Substitutions in a nanobody against a tail fiber assembly protein

The starting design is a 119-residue nanobody (VHH), modelled against strands and loops of a tail fiber assembly protein from Burkholderiaceae. Every structure and binding outcome here is computed, not measured.

Target: MKTMTVYQTDHDGCYLYPVVANELALQPDSFNIPYGAVETEPPAAASGMVAQWSNGAWATVLDNRSTALYVASTGAQYPIGGSVEVGGASVSYNGLGPIPSWLTTTAPAAPAGQ

Starting design: EVQLVESGGGLVQPGGSLRLSCAASGRTSSLILMGWFRQAPGQEREFVALIFIVSGRTDYSDSAKGRFTISRDNAKNTVYLQMNSLKPEDTGVYFCAAGDRSSLDDAYWGQGTQVTVSS

The two are predicted to dock like this:
Amino acid sequence: MKTMTVYQTDHDGCYLYPVVANELALQPDSFNIPYGAVETEPPAAASGMVAQWSNGAWATVLDNRSTALYVASTGAQYPIGGSVEVGGASVSYNGLGPIPSWLTTTAPAAPAGQ
Amino acid sequence: EVQLVESGGGLVQPGGSLRLSCAASGRTSSLILMGWFRQAPGQEREFVALIFIVSGRTDYSDSAKGRFTISRDNAKNTVYLQMNSLKPEDTGVYFCAAGDRSSLDDAYWGQGTQVTVSS
Repeated sequence: MKTMTVYQTDHDGCYLYPVVANELALQPDSFNIPYGAVETEPPAAASGMVAQWSNGAWATVLDNRSTALYVASTGAQYPIGGSVEVGGASVSYNGLGPIPSWLTTTAPAAPAGQ
Repeated sequence: EVQLVESGGGLVQPGGSLRLSCAASGRTSSLILMGWFRQAPGQEREFVALIFIVSGRTDYSDSAKGRFTISRDNAKNTVYLQMNSLKPEDTGVYFCAAGDRSSLDDAYWGQGTQVTVSS
């Protein structure tokens, strides 16, 4: 029975894990490929990067999905993917690519004596 | 080594709700993401939801978005999947996964918990 390796992605196209897809018993050269899996192997991603499938190709992008972030103007903790008003426009950041200027990695200082 | 134990599966009618739990134990300090996957009979395992431990970022499959919510209890290394508005298509074995890198290559997997949605 033939098999092939395919590469599962999440909703943003970021690589998750490899999957072995089996050839369908009644359809030669057809494979049971999960939705969102791609046949092209992702590139190796250096520390701080992730492979993202977009527009028919892999790229490595900065990965801040595990980074604690704060709204720069208020100091409030930012849940990645959330909406924030900046200059009258609603913006969001999905944690992929450079951190936008309206976010910071610097936690606000706690008030003294609290 | 990390052990993952799922619980909360069961039989429910269409439109009902279930809450799945995944408790992680062992060397859990290196974990950076956890997630839920499911497998229906005759299908390959499919992504349902994931959460990044520090940032709290979540992601959902199209089929889960709007109906399912992944969350975690930071104090107990436990991740939950709240499943609302369940449909027969949601039937399957739900597996918890945990990873110590930005992908789930060589992830730790639980044994699975059965969810059955039927009238």

Numbering is sequential along each chain. In the binder's CDR2 loop, Phe52, Val54, Ser55 and Arg57 gather around target Arg65, Ser66, Ala68 and Ile80. In CDR3, Ser103, Leu104 and Asp105 run along target Tyr15, Leu16 and Tyr17. Framework residues Phe37 and Phe47 cover target Tyr17 and Leu16, while Asp59, Asp62 and Lys65 hydrogen-bond to target His11. Each variant is compared with the parent sequence, the best design so far, and all substitutions are in the binder.

Variant 1. Against the parent sequence, p.Arg57Gly loses heavily on predicted affinity. The arginine forms a salt bridge with target Asp12, hydrogen-bonds to the Asn94 backbone and lies against Ile80 and the like-charged Arg65. Glycine has no side chain to do this, which probably explains why no reliable pose emerges.

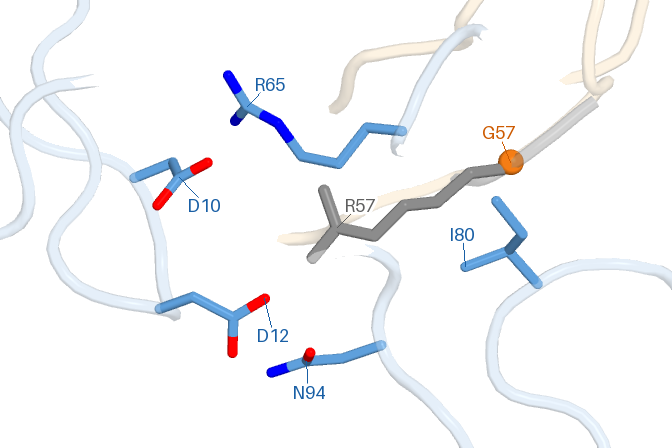
p.Arg57Gly overlaid on the parent pose, with the old side chain gray, the new residue orange, and target Asp10, Asp12, Arg65, Ile80 and Asn94 blue. Only one of the repeated predictions is pictured each time, with dashes for its possible hydrogen bonds; only those that persist from model to model count as bonds in the text.

Variant 2. Note on p.Ser102Val: predicted binding goes down. The serine only grazes the target, near Met49, Val50, Asp63 and Arg65. Valine's contacts are uncertain, but a branched, nonpolar group may sit poorly beside the charged residues.

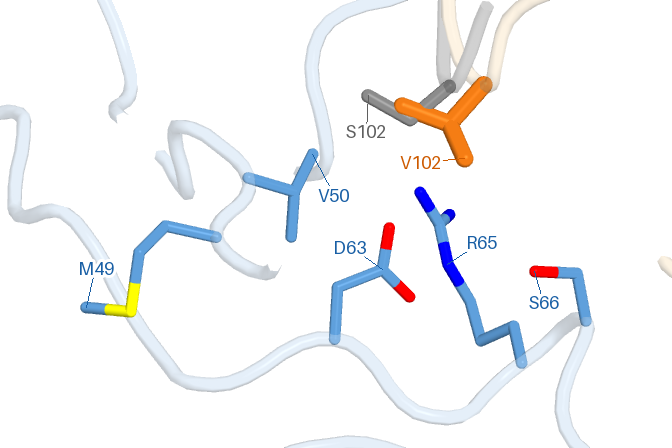
p.Ser102Val with target Met49, Val50, Asp63 and Arg65.

Variant 3. Within the binder, p.Val54Gly, p.Ser103Gln and p.Asp105Gly together sharply decrease predicted affinity. The original residues respectively touch target Ala68, rest on Tyr15 and Leu16, and hydrogen-bond to Tyr15. The variant cannot be placed reliably, and no single substitution can be blamed.

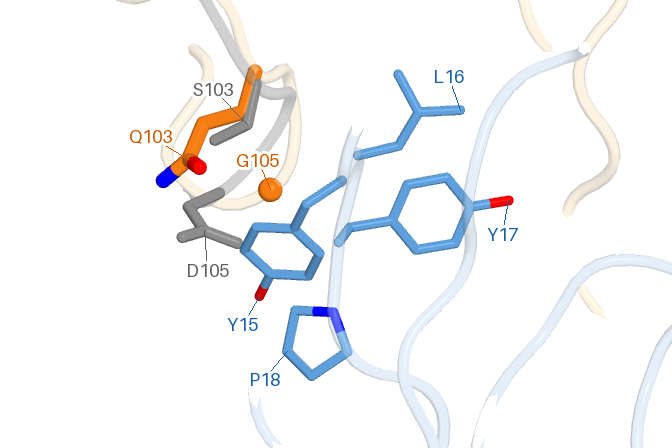
p.Asp105Gly and p.Ser103Gln with target Tyr15 through Pro18.

Variant 4. For p.Phe52Tyr, p.Ser103Asp and p.Leu104Tyr, the predicted outcome is a large loss of affinity. In the parent sequence, Phe52 leans on target Arg65 and Ser66, Ser103 on Tyr15 and Leu16, and Leu104 on Tyr17. The added hydroxyls and charge may be costly to bury, though the new contacts are unresolved.

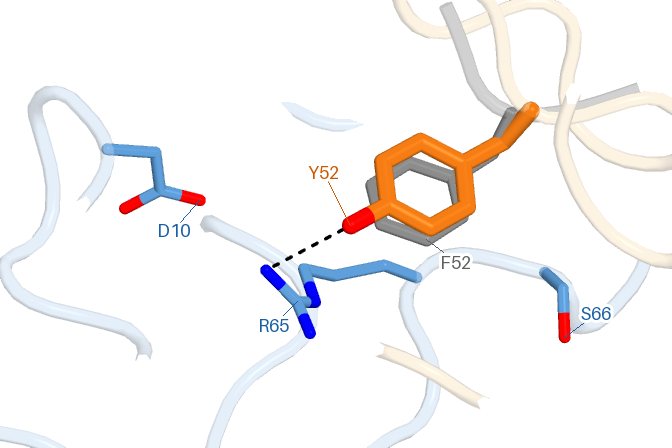
p.Phe52Tyr with target Asp10, Arg65 and Ser66.

Variant 5. Should p.Asp105Gly be made alone, recognition of the target is expected to deteriorate. Glycine removes the carboxylate that hydrogen-bonds to target Tyr15, and the pose becomes uncertain. With its present neighbors in CDR3, the aspartate may help position the loop.

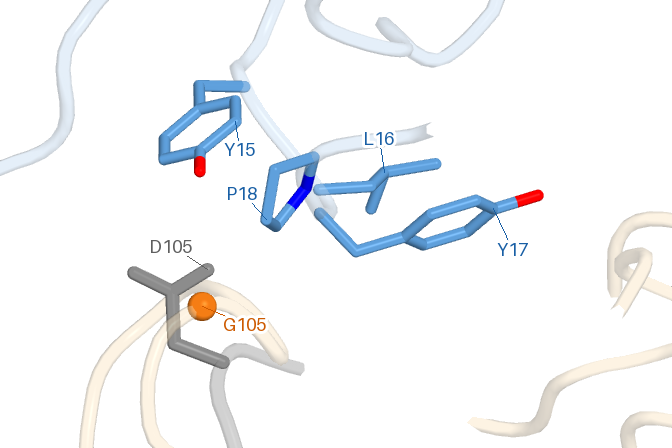
p.Asp105Gly with target Tyr15 through Pro18.

Variant 6. Pairing p.Leu50Asn with p.Val54Gly strongly disfavors modelled binding. The leucine only brushes target Asp10 and Leu16, and the valine rests on Ala68. These modest contacts do not explain so large a drop, and there is no dependable new pose to inspect.

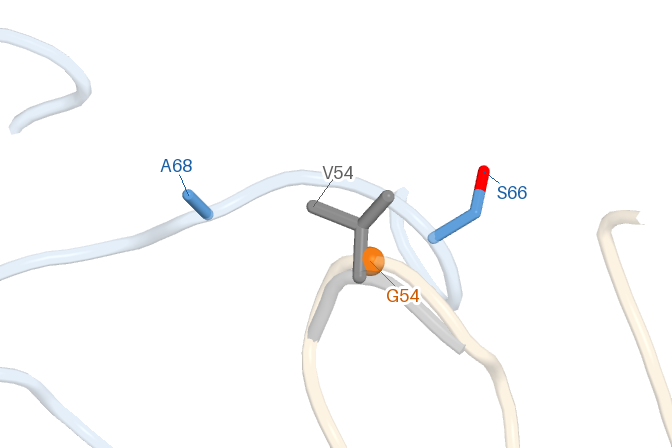
p.Val54Gly overlaid on the parent pose, with target Ser66 and Ala68.

Variant 7. Against the parent sequence, the combination of p.Ser55Arg, p.Leu104Gly and p.Asp105Glu loses heavily on predicted affinity. Binder Ser55 hydrogen-bonds to the backbone of target Arg65, where another arginine could bring crowding and repulsion. Glycine gives up packing on target Tyr17, and glutamate lengthens the partner of Tyr15. Any of these could unsettle the pose.

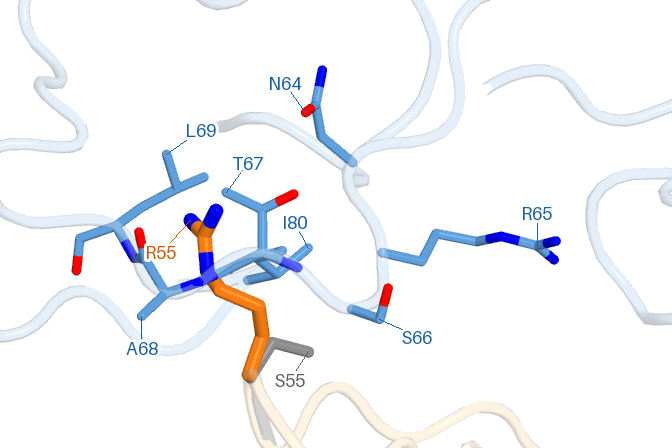
p.Ser55Arg overlaid on the parent pose, with target Asn64 through Leu69 and Ile80.

Variant 8. Note on p.Ser55Ile, p.Arg57Tyr and p.Asp105Asn: predicted binding goes far down. The binder loses the hydroxyl beside the target Arg65 backbone and the charge that pairs with Asp12, while the partner of target Tyr15 becomes neutral. Lost polar contacts are a plausible cause, although the new arrangement is unclear.

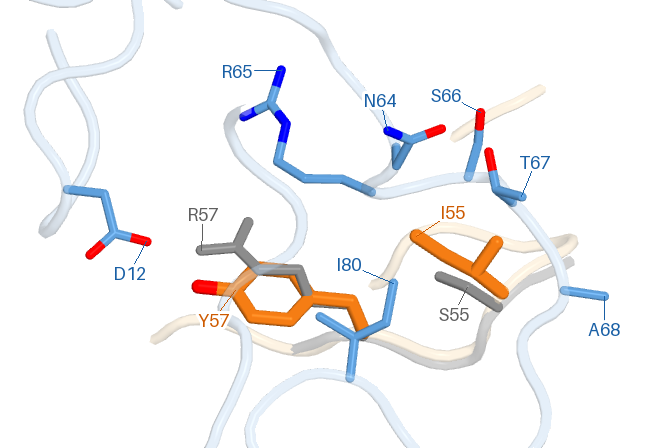
p.Arg57Tyr and p.Ser55Ile overlaid on the parent pose, with target Asp12, Arg65, Ser66 and Ile80.

Variant 9. Within the binder, p.Phe52Ile, p.Arg57Gly and p.Ser102Gly greatly decrease computed affinity. They remove the ring against target Arg65 and Ser66, the salt bridge to Asp12, and a lightly engaged serine. No credible pose results, and variant 1 suggests that losing the arginine would be enough.

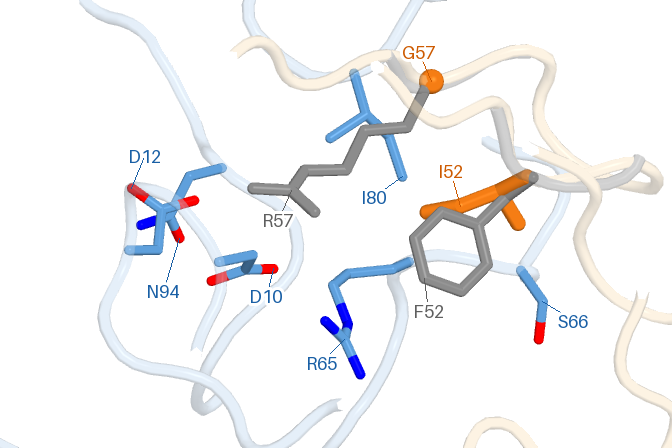
p.Arg57Gly and p.Phe52Ile overlaid on the parent pose, with target Asp12, Arg65, Ser66 and Asn94.

Variant 10. For p.Leu50Ile, p.Ser102Ala and p.Ser103Asp, the predicted outcome is a large loss of affinity. Of the original residues, only Ser103 sits firmly on the target, at Tyr15 and Leu16. A carboxylate may suit that largely nonpolar patch poorly, but its effect is not isolated and its placement is unknown.

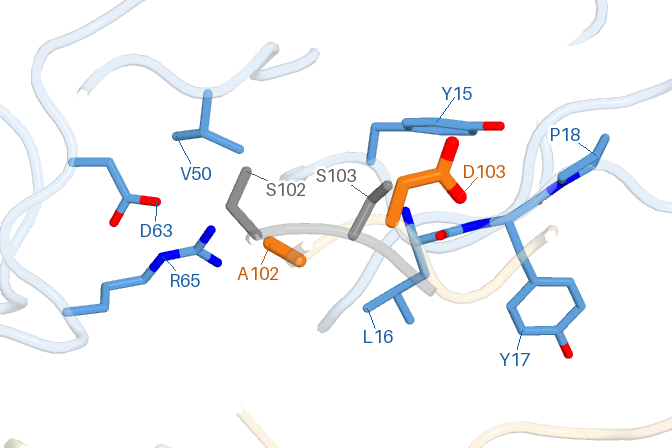
p.Ser102Ala and p.Ser103Asp overlaid on the parent pose, with target Tyr15, Leu16, Asp63 and Arg65.

Variant 11. Should p.Leu50Val, p.Arg57Tyr and p.Leu104Ile be made, recognition is expected to deteriorate severely. The leucine replacements stay hydrophobic near target Leu16 and Tyr17, whereas tyrosine cannot form the salt bridge to Asp12. That makes the arginine the likeliest factor, though no trustworthy pose confirms it.

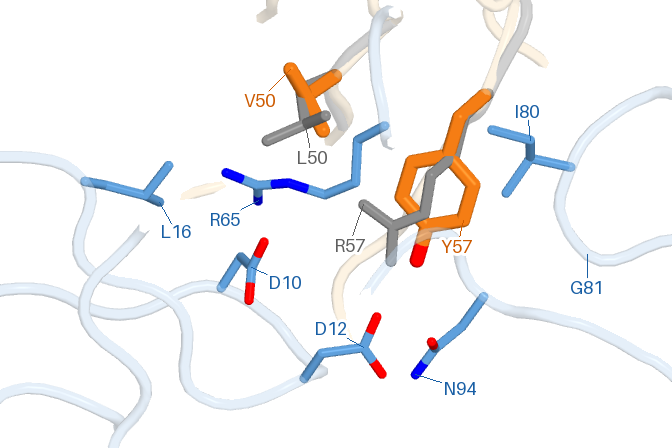
p.Arg57Tyr and p.Leu50Val overlaid on the parent pose, with target Asp12, Leu16, Arg65 and Ile80.

Variant 12. Combining p.Leu50Ala, p.Phe52Leu and p.Ser102Gly strongly disfavors predicted binding. All three residues shrink, and the complex is poorly defined. Binder Phe52 has the most substantial contacts to lose, and leucine may not reproduce its flat face against target Arg65 and Ser66.

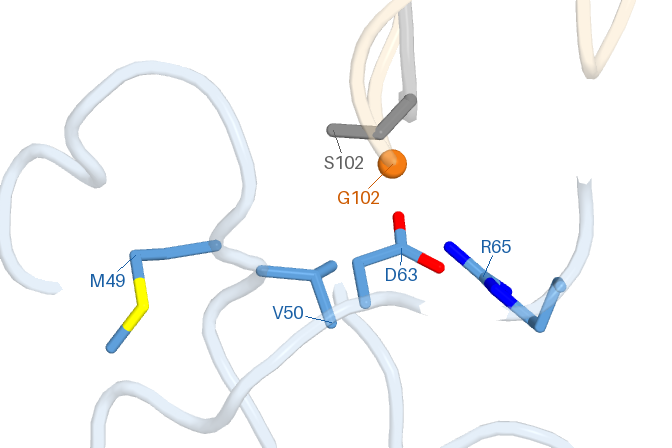
p.Ser102Gly with target Met49, Val50, Asp63 and Arg65.

Variant 13. Against the parent sequence, p.Ser55Gln loses on predicted affinity. The serine fits against target Ser66 and Ile80 while hydrogen-bonding to the Arg65 backbone. Glutamine is also polar but yields no settled pose, suggesting that a short reach matters here.

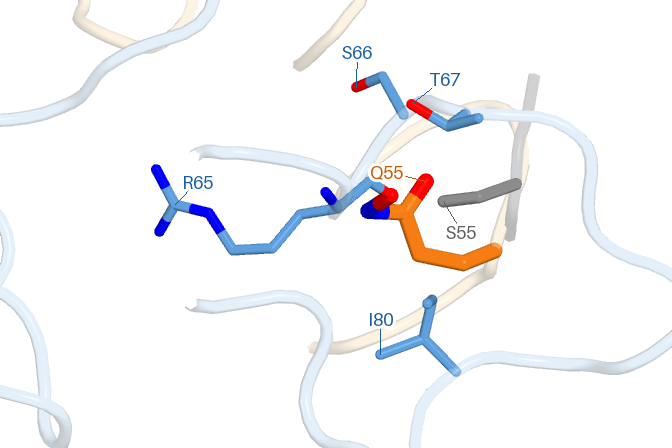
p.Ser55Gln with target Arg65, Ser66, Thr67 and Ile80.

Variant 14. Note on p.Phe52Tyr, p.Ser55Ala and p.Ser103Arg: modelled binding drops steeply. Tyrosine adds a hydroxyl near target Arg65, alanine cannot keep serine's hydrogen bond there, and arginine brings charge toward Tyr15 and Leu16. Their contributions cannot be separated, and the pose is doubtful. The starting design remains the parent sequence.

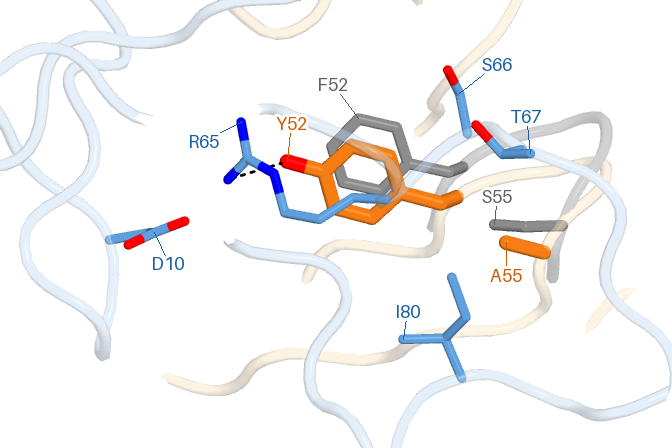
p.Ser55Ala and p.Phe52Tyr with target Asp10, Arg65, Ser66 and Ile80.

Variant 15. Within the binder, p.Val54Gly, p.Ser103Gln and p.Leu104Phe increase predicted affinity, and all are carried forward. Gly54 only skims target Ser66 and Ala68, while Gln103 keeps serine's packing on Tyr15 and Leu16. Phe104 retains the backbone hydrogen bond to target Leu16 but gives up Tyr17. Binder Phe47 now lies against that tyrosine and hydrogen-bonds to it through its own backbone, while binder Asp59 releases target His11. Variant 3 shares the first two substitutions, so the difference points to adding Phe104, retaining Asp105, or both.

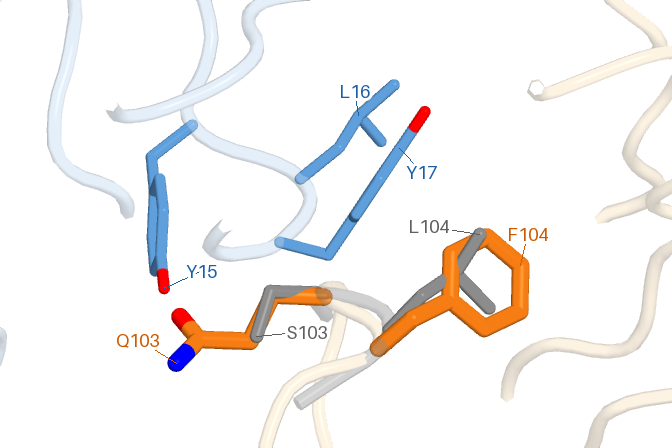
p.Ser103Gln and p.Leu104Phe with target Tyr15, Leu16 and Tyr17.

Variant 16. For p.Asp105Gly on the new parent sequence, the predicted outcome is a gain of affinity, and it is kept. The hydrogen bond to target Tyr15 gives way to faint contact with Tyr15, Leu16 and Pro18. Binder Phe47 and Asp62 also lose their hydrogen bonds to target Tyr17 and His11, so the contacts do not explain the gain. The same substitution loses in variant 5, and the altered CDR3 may make better use of glycine's flexibility.

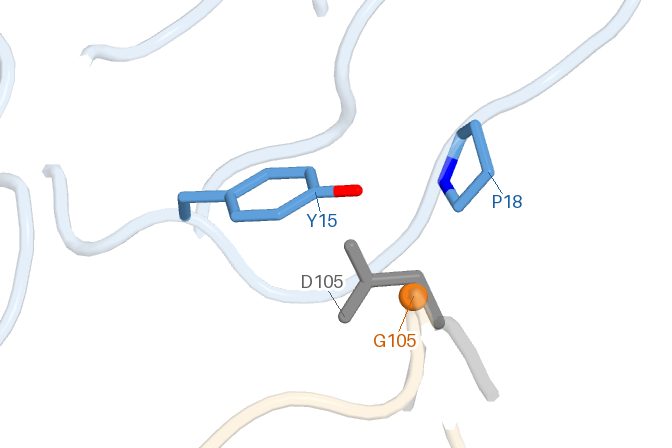
p.Asp105Gly with target Tyr15 and Pro18.

Variant 17. Should p.Leu50Asn and p.Asp100Arg be made, recognition is expected to improve, and both are retained. Binder Leu50 by now rests on target Leu16, which asparagine scarcely reaches. Position 100 has no lasting target contact before or after. The hydrogen bonds from binder Phe47 to target Tyr17 and from binder Asp62 to target His11 return, suggesting an indirect effect that cannot be assigned to either substitution.

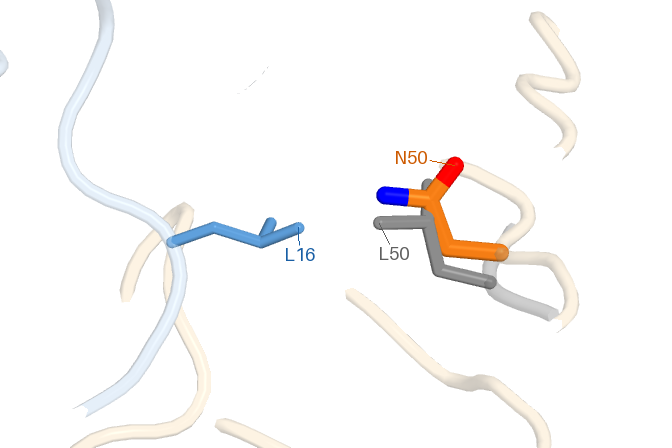
p.Leu50Asn with target Leu16.

Variant 17 is the best overall, with a confidently modelled interface and far better predicted binding than the starting design. It carries p.Leu50Asn, p.Val54Gly, p.Asp100Arg, p.Ser103Gln, p.Leu104Phe and p.Asp105Gly.

Final design: EVQLVESGGGLVQPGGSLRLSCAASGRTSSLILMGWFRQAPGQEREFVANIFIGSGRTDYSDSAKGRFTISRDNAKNTVYLQMNSLKPEDTGVYFCAAGRRSQFGDAYWGQGTQVTVSS

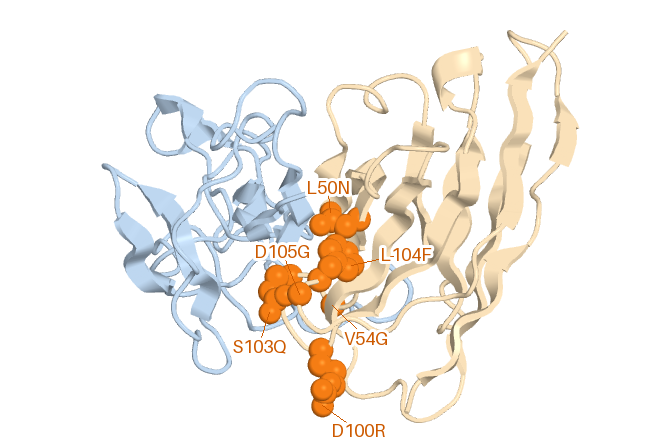
The final complex, with the target pale blue, the binder pale orange and side chains that differ from the start as orange spheres.

In CDR2, the predictions favor a long, positive Arg57 to pair with target Asp12 and a small, polar Ser55 to meet the Arg65 backbone. The Phe52 ring also stays against target Arg65 and Ser66, although it is never varied alone. In CDR3, they favor a small, polar Ser102, which ends up hydrogen-bonded to target Asp63, while binder Arg101 reaches the target Ala45 backbone.

Along target Tyr15 to Tyr17, the favored combination is a neutral Gln103 and an aromatic Phe104 whose backbone pairs with target Leu16. Framework Phe37 and Phe47 complete the aromatic cover, and binder Asp62 holds target His11. Glycine at binder positions 54 and 105 and asparagine at 50 appear in both gains and losses, so they need judging in context. The predictions argue against removing Arg57, enlarging Ser55 or Ser102 and, on the weaker evidence of combined substitutions, placing a charge at position 103.